Q: The site mixes greasy and charged groups: an exposed loop carries valine, proline and alanine between an aspartate, a lysine and an arginine, with aromatic rings and a glutamate nearby. How does a nanobody cover the nonpolar parts while accommodating the charges? The target is the Bacteriophage T5 Orf172 DNA-binding domain-containing protein from Paramuricea clavata, possibly just one domain of it.

Target: MQASPFQLCAAGSAFGPGCVYVMSYTHYRTNYYKIGCTSRDPNLRLKEIQRSEGNPAIMLVGFVNANEMNGAETAAQQAVIANGLVKDPARGGATDWFIGSLTPQQVLDVVRRAVYNYNRR

Starting nanobody: QVQLQESGGGLVQAGGSLRLSCAASGTISSNYNSGWYRQAPGKQREWVAGIDSGGFALYADFVKGRFTISRDNAKNTVFLQMNSLKPEDTAVYYCNRVYSVGNRLYNPWGKGTQVTVSS

Predicted complex (target, then binder):
Amino acid sequence: MQASPFQLCAAGSAFGPGCVYVMSYTHYRTNYYKIGCTSRDPNLRLKEIQRSEGNPAIMLVGFVNANEMNGAETAAQQAVIANGLVKDPARGGATDWFIGSLTPQQVLDVVRRAVYNYNRR
Amino acid sequence: QVQLQESGGGLVQAGGSLRLSCAASGTISSNYNSGWYRQAPGKQREWVAGIDSGGFALYADFVKGRFTISRDNAKNTVFLQMNSLKPEDTAVYYCNRVYSVGNRLYNPWGKGTQVTVSS
């Protein structure tokens, strides 16, 4: 049974349940991806990020529930780096914004598989 | 992929200024993002400043308005103006870029330039 696209992440602590999300936008034919985690509704997080970035074109590609969201986020970020994404040098070394030539769906697939594997550890 | 070379480093007294340059070999479009990083002996490399293809600049908190990143697209060069230098700014400074050609992503790095700030 496929989960509804409107199913919200469960609330939790920083080390508890939540989700890992993928957000994206395109600028001059280059795809940008934010891979992060939240214990709240990722659509609310999207609105915060659009405002803080001053970029309403940022969209939520998808998300995946995580039993422990901070570790899952790390696993997802490592997986996209292994698949050729690089951290955006214009945003700094602590950024969770990446550049890559994968499509948004390909990035989401990488993230979902990494979080699925992380959840079963 | 293009090669990057930093220049403009050297020895300067505290409170002084240096301007670093990051020149690219070959012809590339202005459609790239670029960053300056530094690494002091025994420390991990850290981001200093970045500039996107549209010229929007961001800085690490420790910069505190002392450094300015800029780009001259006609010269294929990115600059780091460093003012009010402190001994703790002593490091090797590196630049990088990220850009695409077709479906391939490139992330070249320069070989670095030494900045030494004496007290």

A: The structures and effects here are computed predictions, and real binding may differ. Numbering runs sequentially along each chain, without an antibody scheme. Initially, binder Tyr37, Trp47 and Val98 surround target Pro89. Mutations are always in the binder, and the residues they contact belong to the target.

Q: Ser34 and Gly35 in CDR1 and Gly50 in CDR2 graze Pro89. Tell me what Ser34→Gly/Gly35→Leu/Gly50→Leu does to predicted affinity.

A: Lowers it sharply, and no reliable complex emerges. Two leucines may crowd the space that glycines leave for the target loop.

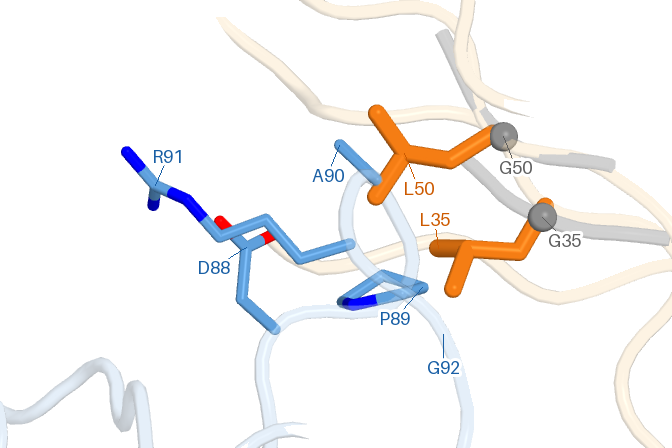
Gly50→Leu and Gly35→Leu overlaid on the earlier pose near target Pro89 and Ala90, with old side chains gray, new ones orange and target residues blue. The close-ups each come from a single predicted structure, whose polar contacts are dashed; the text counts only contacts that most of the models share.

Q: Asn33 hydrogen-bonds to Asp88, Ser53 has no lasting partner, and CDR3's Leu105 rests on Val86 and Ile99. With Asn33→Gln/Ser53→Thr/Leu105→Ile, would binding suffer?

A: Yes, badly, in the prediction. The docking becomes uncertain. Even conservative swaps change reach and branching, and glutamine may overshoot Asp88.

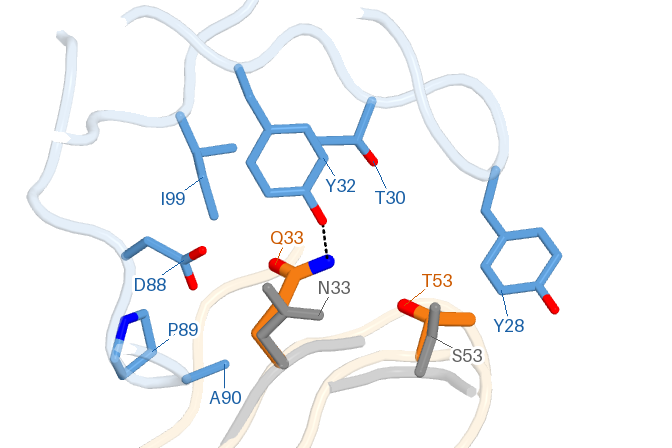
Asn33→Gln and Ser53→Thr with target Tyr28, Asp88 and Pro89.

Q: Asn33 also lies against Pro89 and Ala90, Leu58 against Arg91, and Asn107 against Val86. What would you anticipate from Asn33→Ser/Leu58→Arg/Asn107→Asp?

A: A predicted improvement, making this the working design. Ser33 keeps the Asp88 bond, while Asp107 only brushes Val86. Arg58 forms a salt bridge with Glu53 and still packs against Arg91. That bridge plausibly outweighs the repulsion between arginines, though all three mutations could contribute.

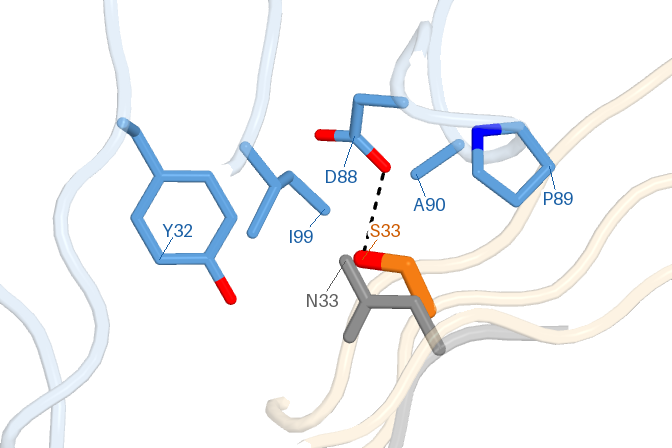
Asn33→Ser beside target Asp88, Pro89 and Ala90.

Q: Asn31 now packs on Tyr28 and bonds to its backbone, while Ser34 and Asp52 skim Ala90. What does Asn31→Ser/Ser34→Arg/Asp52→Arg do to predicted affinity?

A: Lowers it greatly, leaving no trustworthy pose. The arginines may bring too much bulk and positive charge toward the loop bearing Arg91.

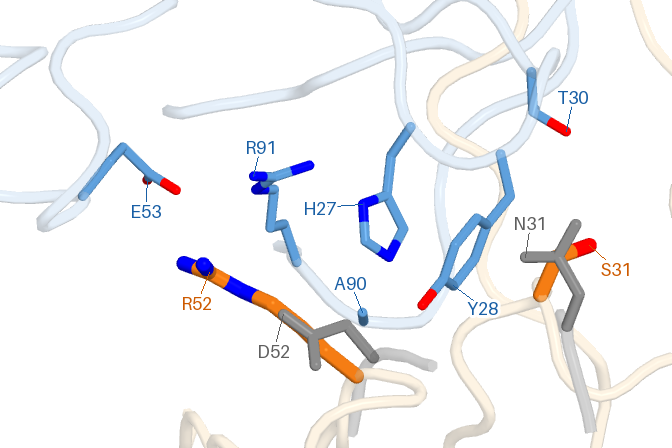
Asp52→Arg and Asn31→Ser overlaid on the earlier pose near target Tyr28, Ala90 and Arg91.

Q: Gly50 borders Pro89, Ser53 now hydrogen-bonds to His27, and Arg58 pairs with Glu53. Would Gly50→Asp/Ser53→Gln/Arg58→Gly hurt binding?

A: Yes, a severe loss is predicted, with no clear docking. Glycine cannot form the salt bridge, and aspartate may be left unpaired against a nonpolar surface.

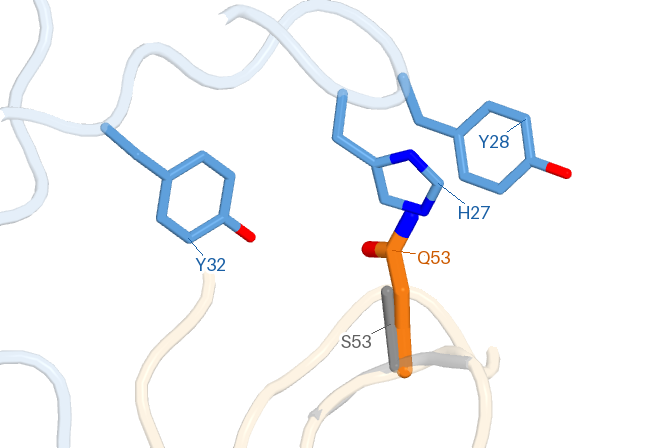
Ser53→Gln overlaid on the earlier pose near target His27, Tyr28 and Tyr32.

Q: Ser34 sits lightly on Pro89, Arg58 reaches Glu53, and binder Ser100 grazes Thr30. What do you expect from Ser34→Lys/Arg58→Thr/Ser100→Met?

A: A steep predicted decline, without a dependable complex. Threonine lacks arginine's reach and charge, and the two longer side chains may not fit.

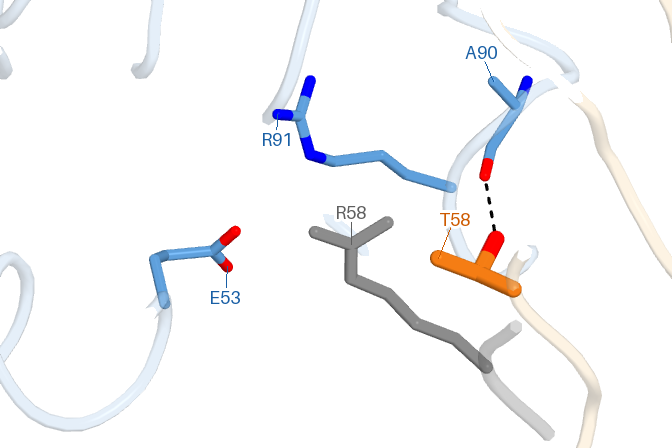
Arg58→Thr with target Glu53, Ala90 and Arg91.

Q: Gly35 and Asn96 both border Pro89, and Arg58 holds Glu53. Tell me how Gly35→Met/Arg58→Gln/Asn96→Ser affects modelled affinity.

A: It falls a long way, and the binder's placement is unresolved. Glutamine offers no charge to Glu53, while methionine could obstruct the proline.

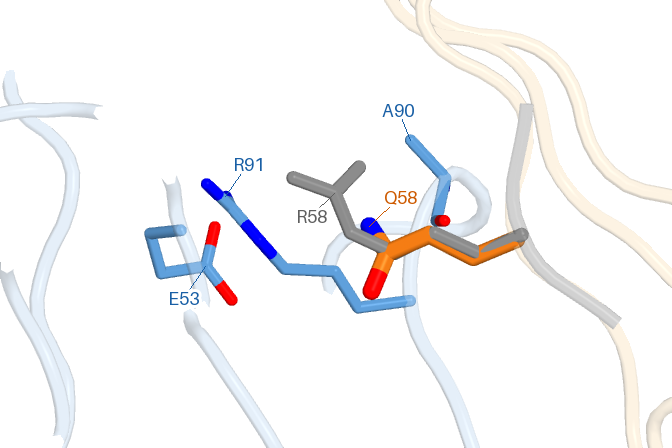
Arg58→Gln overlaid on the earlier pose near target Glu53 and Arg91.

Q: Gly35 and Asn96 flank Pro89, and Asp52 just reaches Ala90. If Gly35→Ser/Asp52→Asn/Asn96→Gly were made, would binding suffer?

A: Yes, heavily, according to the prediction. No convincing pose appears even with Arg58 present, which suggests the fit around Pro89 and Ala90 matters too.

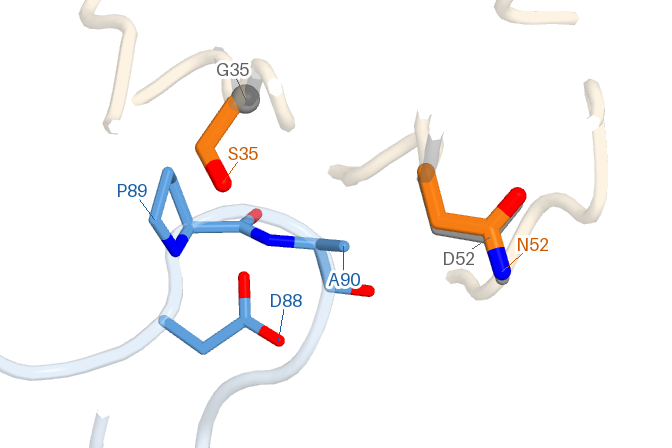
Asp52→Asn and Gly35→Ser overlaid on the earlier pose near target Asp88, Pro89 and Ala90.

Q: Take Asp52 by Ala90, Arg58 by Glu53 and Asn96 on Pro89. What would you anticipate from Asp52→Met/Arg58→Leu/Asn96→Val?

A: A decline in predicted binding. Met52 lies against Ala90 and Arg91, Leu58 against Arg91, and Val96 against Pro89. This nonpolar packing apparently fails to replace the lost polar interactions, including the salt bridge.

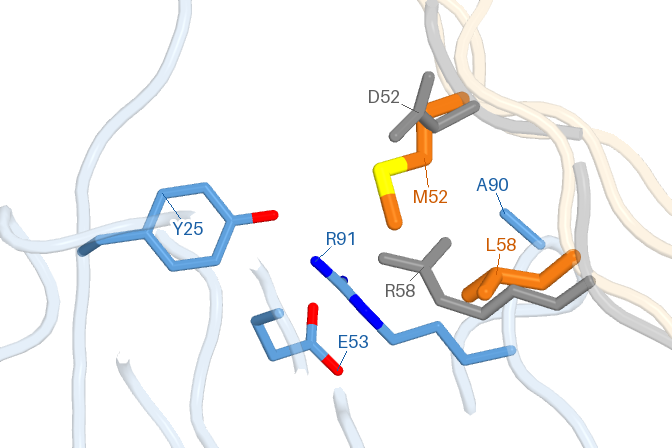
Arg58→Leu and Asp52→Met with target Glu53, Ala90 and Arg91.

Q: Ser53 hydrogen-bonds to His27. What does Ser53→Tyr do to predicted affinity?

A: Raises it, and the mutation joins the working design. Tyr53 packs against His27 and target Tyr32, although Asn31 stops packing on Tyr28. Covering this aromatic patch seems worth more than serine's hydrogen bond.

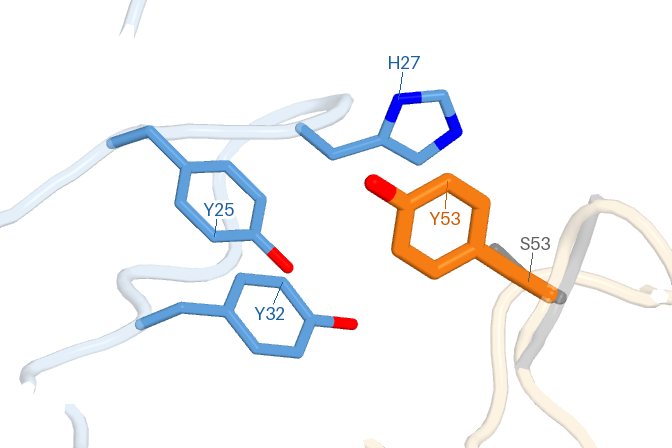
Ser53→Tyr among target Tyr25, His27 and Tyr32.

Q: Arg58 pairs with Glu53, Val98 touches Val86, Pro89 and Ile99, and Leu105 covers Val86, Ile99 and Gly100. Would Arg58→Ile/Val98→Ala/Leu105→Trp harm binding?

A: Yes, the predicted damage is large, with no credible docking. Besides the bridge being lost, alanine may leave a hydrophobic gap and tryptophan may be oversized.

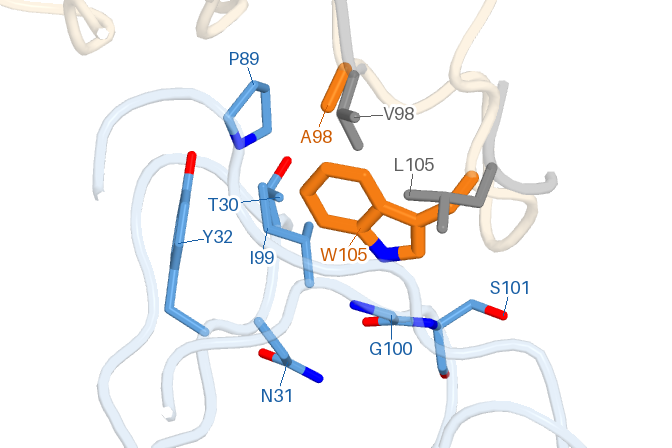
Leu105→Trp and Val98→Ala overlaid on the earlier pose near target Thr30, Pro89 and Ile99.

Q: Asn31 bonds to Thr30 and Tyr28's backbone, binder Tyr32 has no stable contact, and Leu105 rests on Val86, Ile99 and Gly100. What do you expect from Asn31→Ile/Tyr32→Val/Leu105→Tyr?

A: Better predicted binding, so all three enter the working design. Tyr105 hydrogen-bonds to Thr30 and spreads over Thr30, Ile99, Gly100 and Ser101. Ile31 makes no steady contact and Val32 only faint ones. Ser33 gains a bond to Ala90's backbone, Trp47 packs on Ala90, and Tyr53 moves from His27 and target Tyr32 to Tyr28. Tyrosine's ring and hydroxyl seem suited to this partly polar surface, but the CDR1 mutations may share the credit.

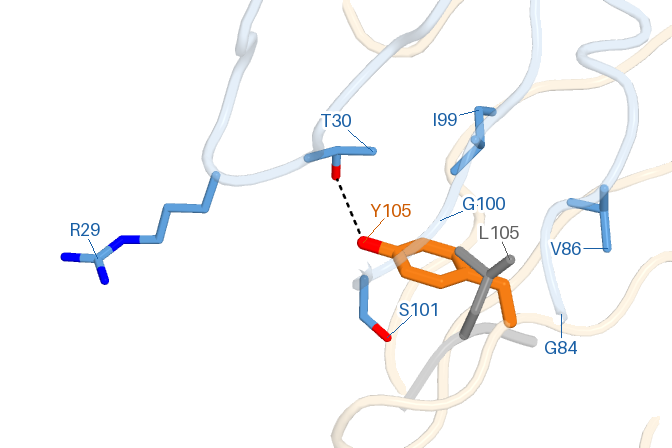
Leu105→Tyr beside target Thr30, Ile99, Gly100 and Ser101.

Q: Arg58 bridges to Glu53 and lies against Arg91. Tell me what Arg58→Glu does to predicted affinity.

A: Lowers it drastically. The binder shifts, with Glu58 packing on Phe6 and Tyr116 and hydrogen-bonding to the latter, and Trp47 leaves Ala90. Glutamate might seem a good partner for Arg91, but this lone substitution suggests that complementing Glu53 matters more.

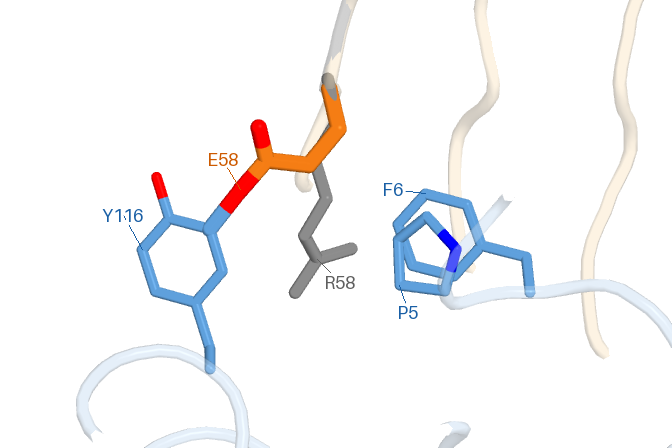
Arg58→Glu near target Pro5, Phe6 and Tyr116, with the earlier binder overlaid on the new pose.

Q: Ile51 skims Ala90, Arg58 holds Glu53, and Tyr105 spans Thr30 to Ile99. Would binding suffer with Ile51→Ser/Arg58→Ser/Tyr105→Asp?

A: Yes, a major loss is expected, and no firm pose emerges. The bridge and the aromatic cover go together, and replacing Ile51 could also loosen the nanobody's core.

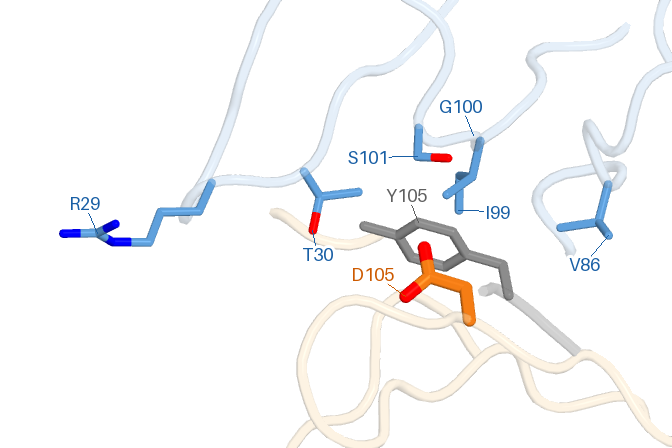
Tyr105→Asp overlaid on the earlier pose near target Thr30, Ile99 and Ser101.

Q: Ser33 bonds to Asp88 and Ala90's backbone, while Ser34 and Gly35 graze Pro89. What would you anticipate from Ser33→Pro/Ser34→Gly/Gly35→Ala?

A: A large predicted decline. Ala35 packs on Pro89 and Tyr105 reaches Val86, but Pro33 and Gly34 make only glancing contacts. Asn96 loses its packing on Pro89, and Trp47 on Ala90. Proline cannot donate hydrogen bonds, which probably explains part of the drop.

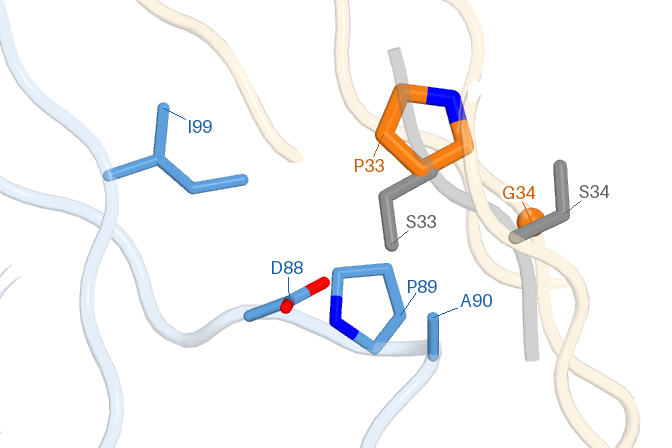
Ser33→Pro and Ser34→Gly beside target Asp88, Pro89 and Ala90.

Q: Tyr53 rests on Tyr28. What does Tyr53→Val do to predicted affinity?

A: Leaves it about the same, and the working design keeps tyrosine. Val53 also packs on Tyr28, while Tyr105 trades packing on Thr30 for Val86. Nonpolar contact appears sufficient here, with no need for a ring.

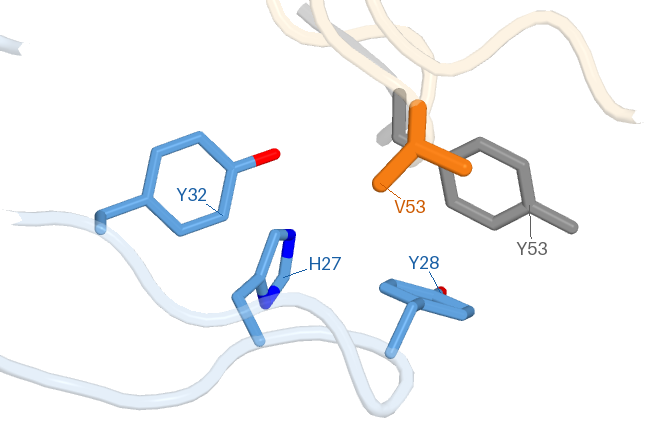
Tyr53→Val near target His27, Tyr28 and Tyr32.

Q: Ser33 bonds to Asp88 and Ala90, Gly54 brushes His27 and Tyr28, and Asn103 makes a backbone hydrogen bond with Ser101. Would Ser33→Arg/Gly54→Glu/Asn103→Ser hurt binding?

A: Yes, greatly, in the prediction. Yet Arg33 forms a salt bridge with Asp88, Glu54 bonds to His27, and Ser103 keeps the backbone bond. Arg33 does lose the Ala90 bond and approaches the like-charged Arg91, but the contacts don't fully explain so large a fall.

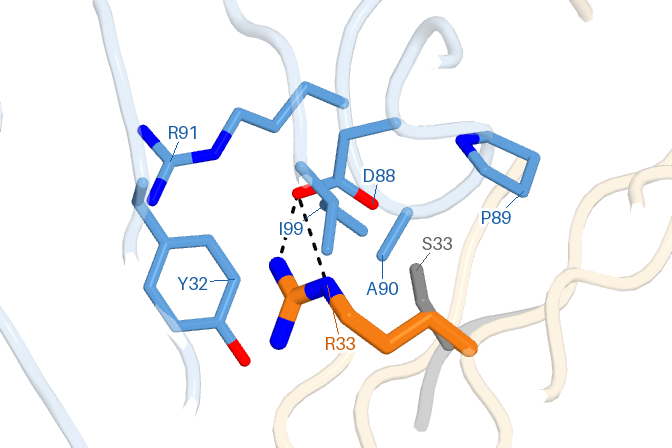
Ser33→Arg with target Asp88, Ala90 and Arg91.

Q: Ser34 skims Pro89 and Ala90, Asn103 bonds to Ser101, and Tyr105 bonds to Thr30 while covering Ile99 through Ser101. What do you expect from Ser34→Glu/Asn103→Tyr/Tyr105→Ile?

A: Weaker predicted binding. Glu34 remains a marginal contact, Tyr103 merely grazes Ser101, and Ile105 packs only on Ile99. Ser33 loses its Ala90 bond, and Tyr53 shifts from Tyr28 to His27. The missing hydrogen bonds and reduced coverage are likely causes.

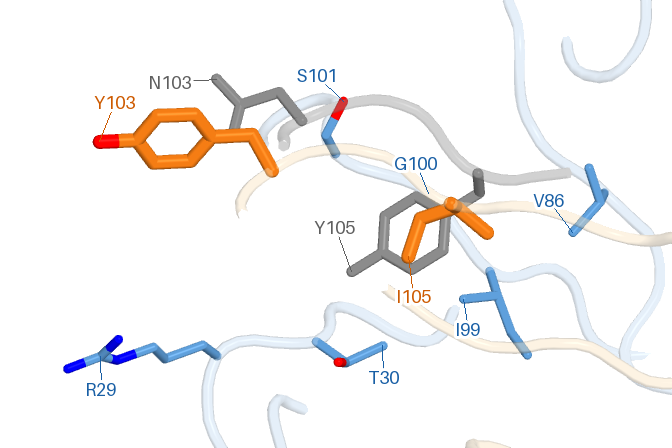
Tyr105→Ile and Asn103→Tyr near target Thr30, Ile99 and Ser101.

Q: Which design comes out best overall?

A: The one carrying Asn31→Ile/Tyr32→Val/Asn33→Ser/Ser53→Tyr/Leu58→Arg/Leu105→Tyr/Asn107→Asp. Its interface is modelled with confidence, and its predicted binding is far better than the starting nanobody's.

Its sequence: QVQLQESGGGLVQAGGSLRLSCAASGTISSIVSSGWYRQAPGKQREWVAGIDYGGFARYADFVKGRFTISRDNAKNTVFLQMNSLKPEDTAVYYCNRVYSVGNRYYDPWGKGTQVTVSS

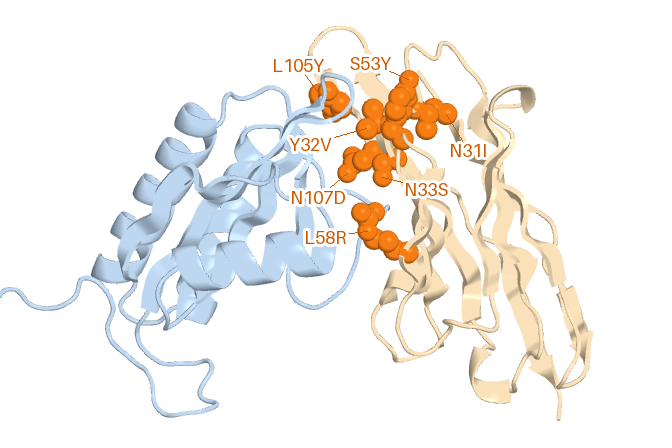
The final complex, with the target pale blue, the binder pale orange and side chains that differ from the start as orange spheres.

Q: What does this target want from a binder?

A: The predictions favor a close fit around target Pro89. Binder Trp47, Asn96 and Val98 enclose it, Trp47 bonds to its backbone, and a small hydrogen-bond donor, Ser33, meets Asp88 and Ala90. Around that center, they favor arginine at binder position 58 for Glu53, tyrosine or valine at 53 for Tyr28, and tyrosine at 105 for Thr30 and Ile99 through Ser101, with Asn103 keeping its backbone bond to Ser101.

They disfavor an acid at 58 most directly. From combined mutations, and so less certainly, they also disfavor losing Arg58's charge, replacing the glycines at 35 and 50, putting long or charged side chains at 33 and 34, and shrinking Val98 or Tyr105.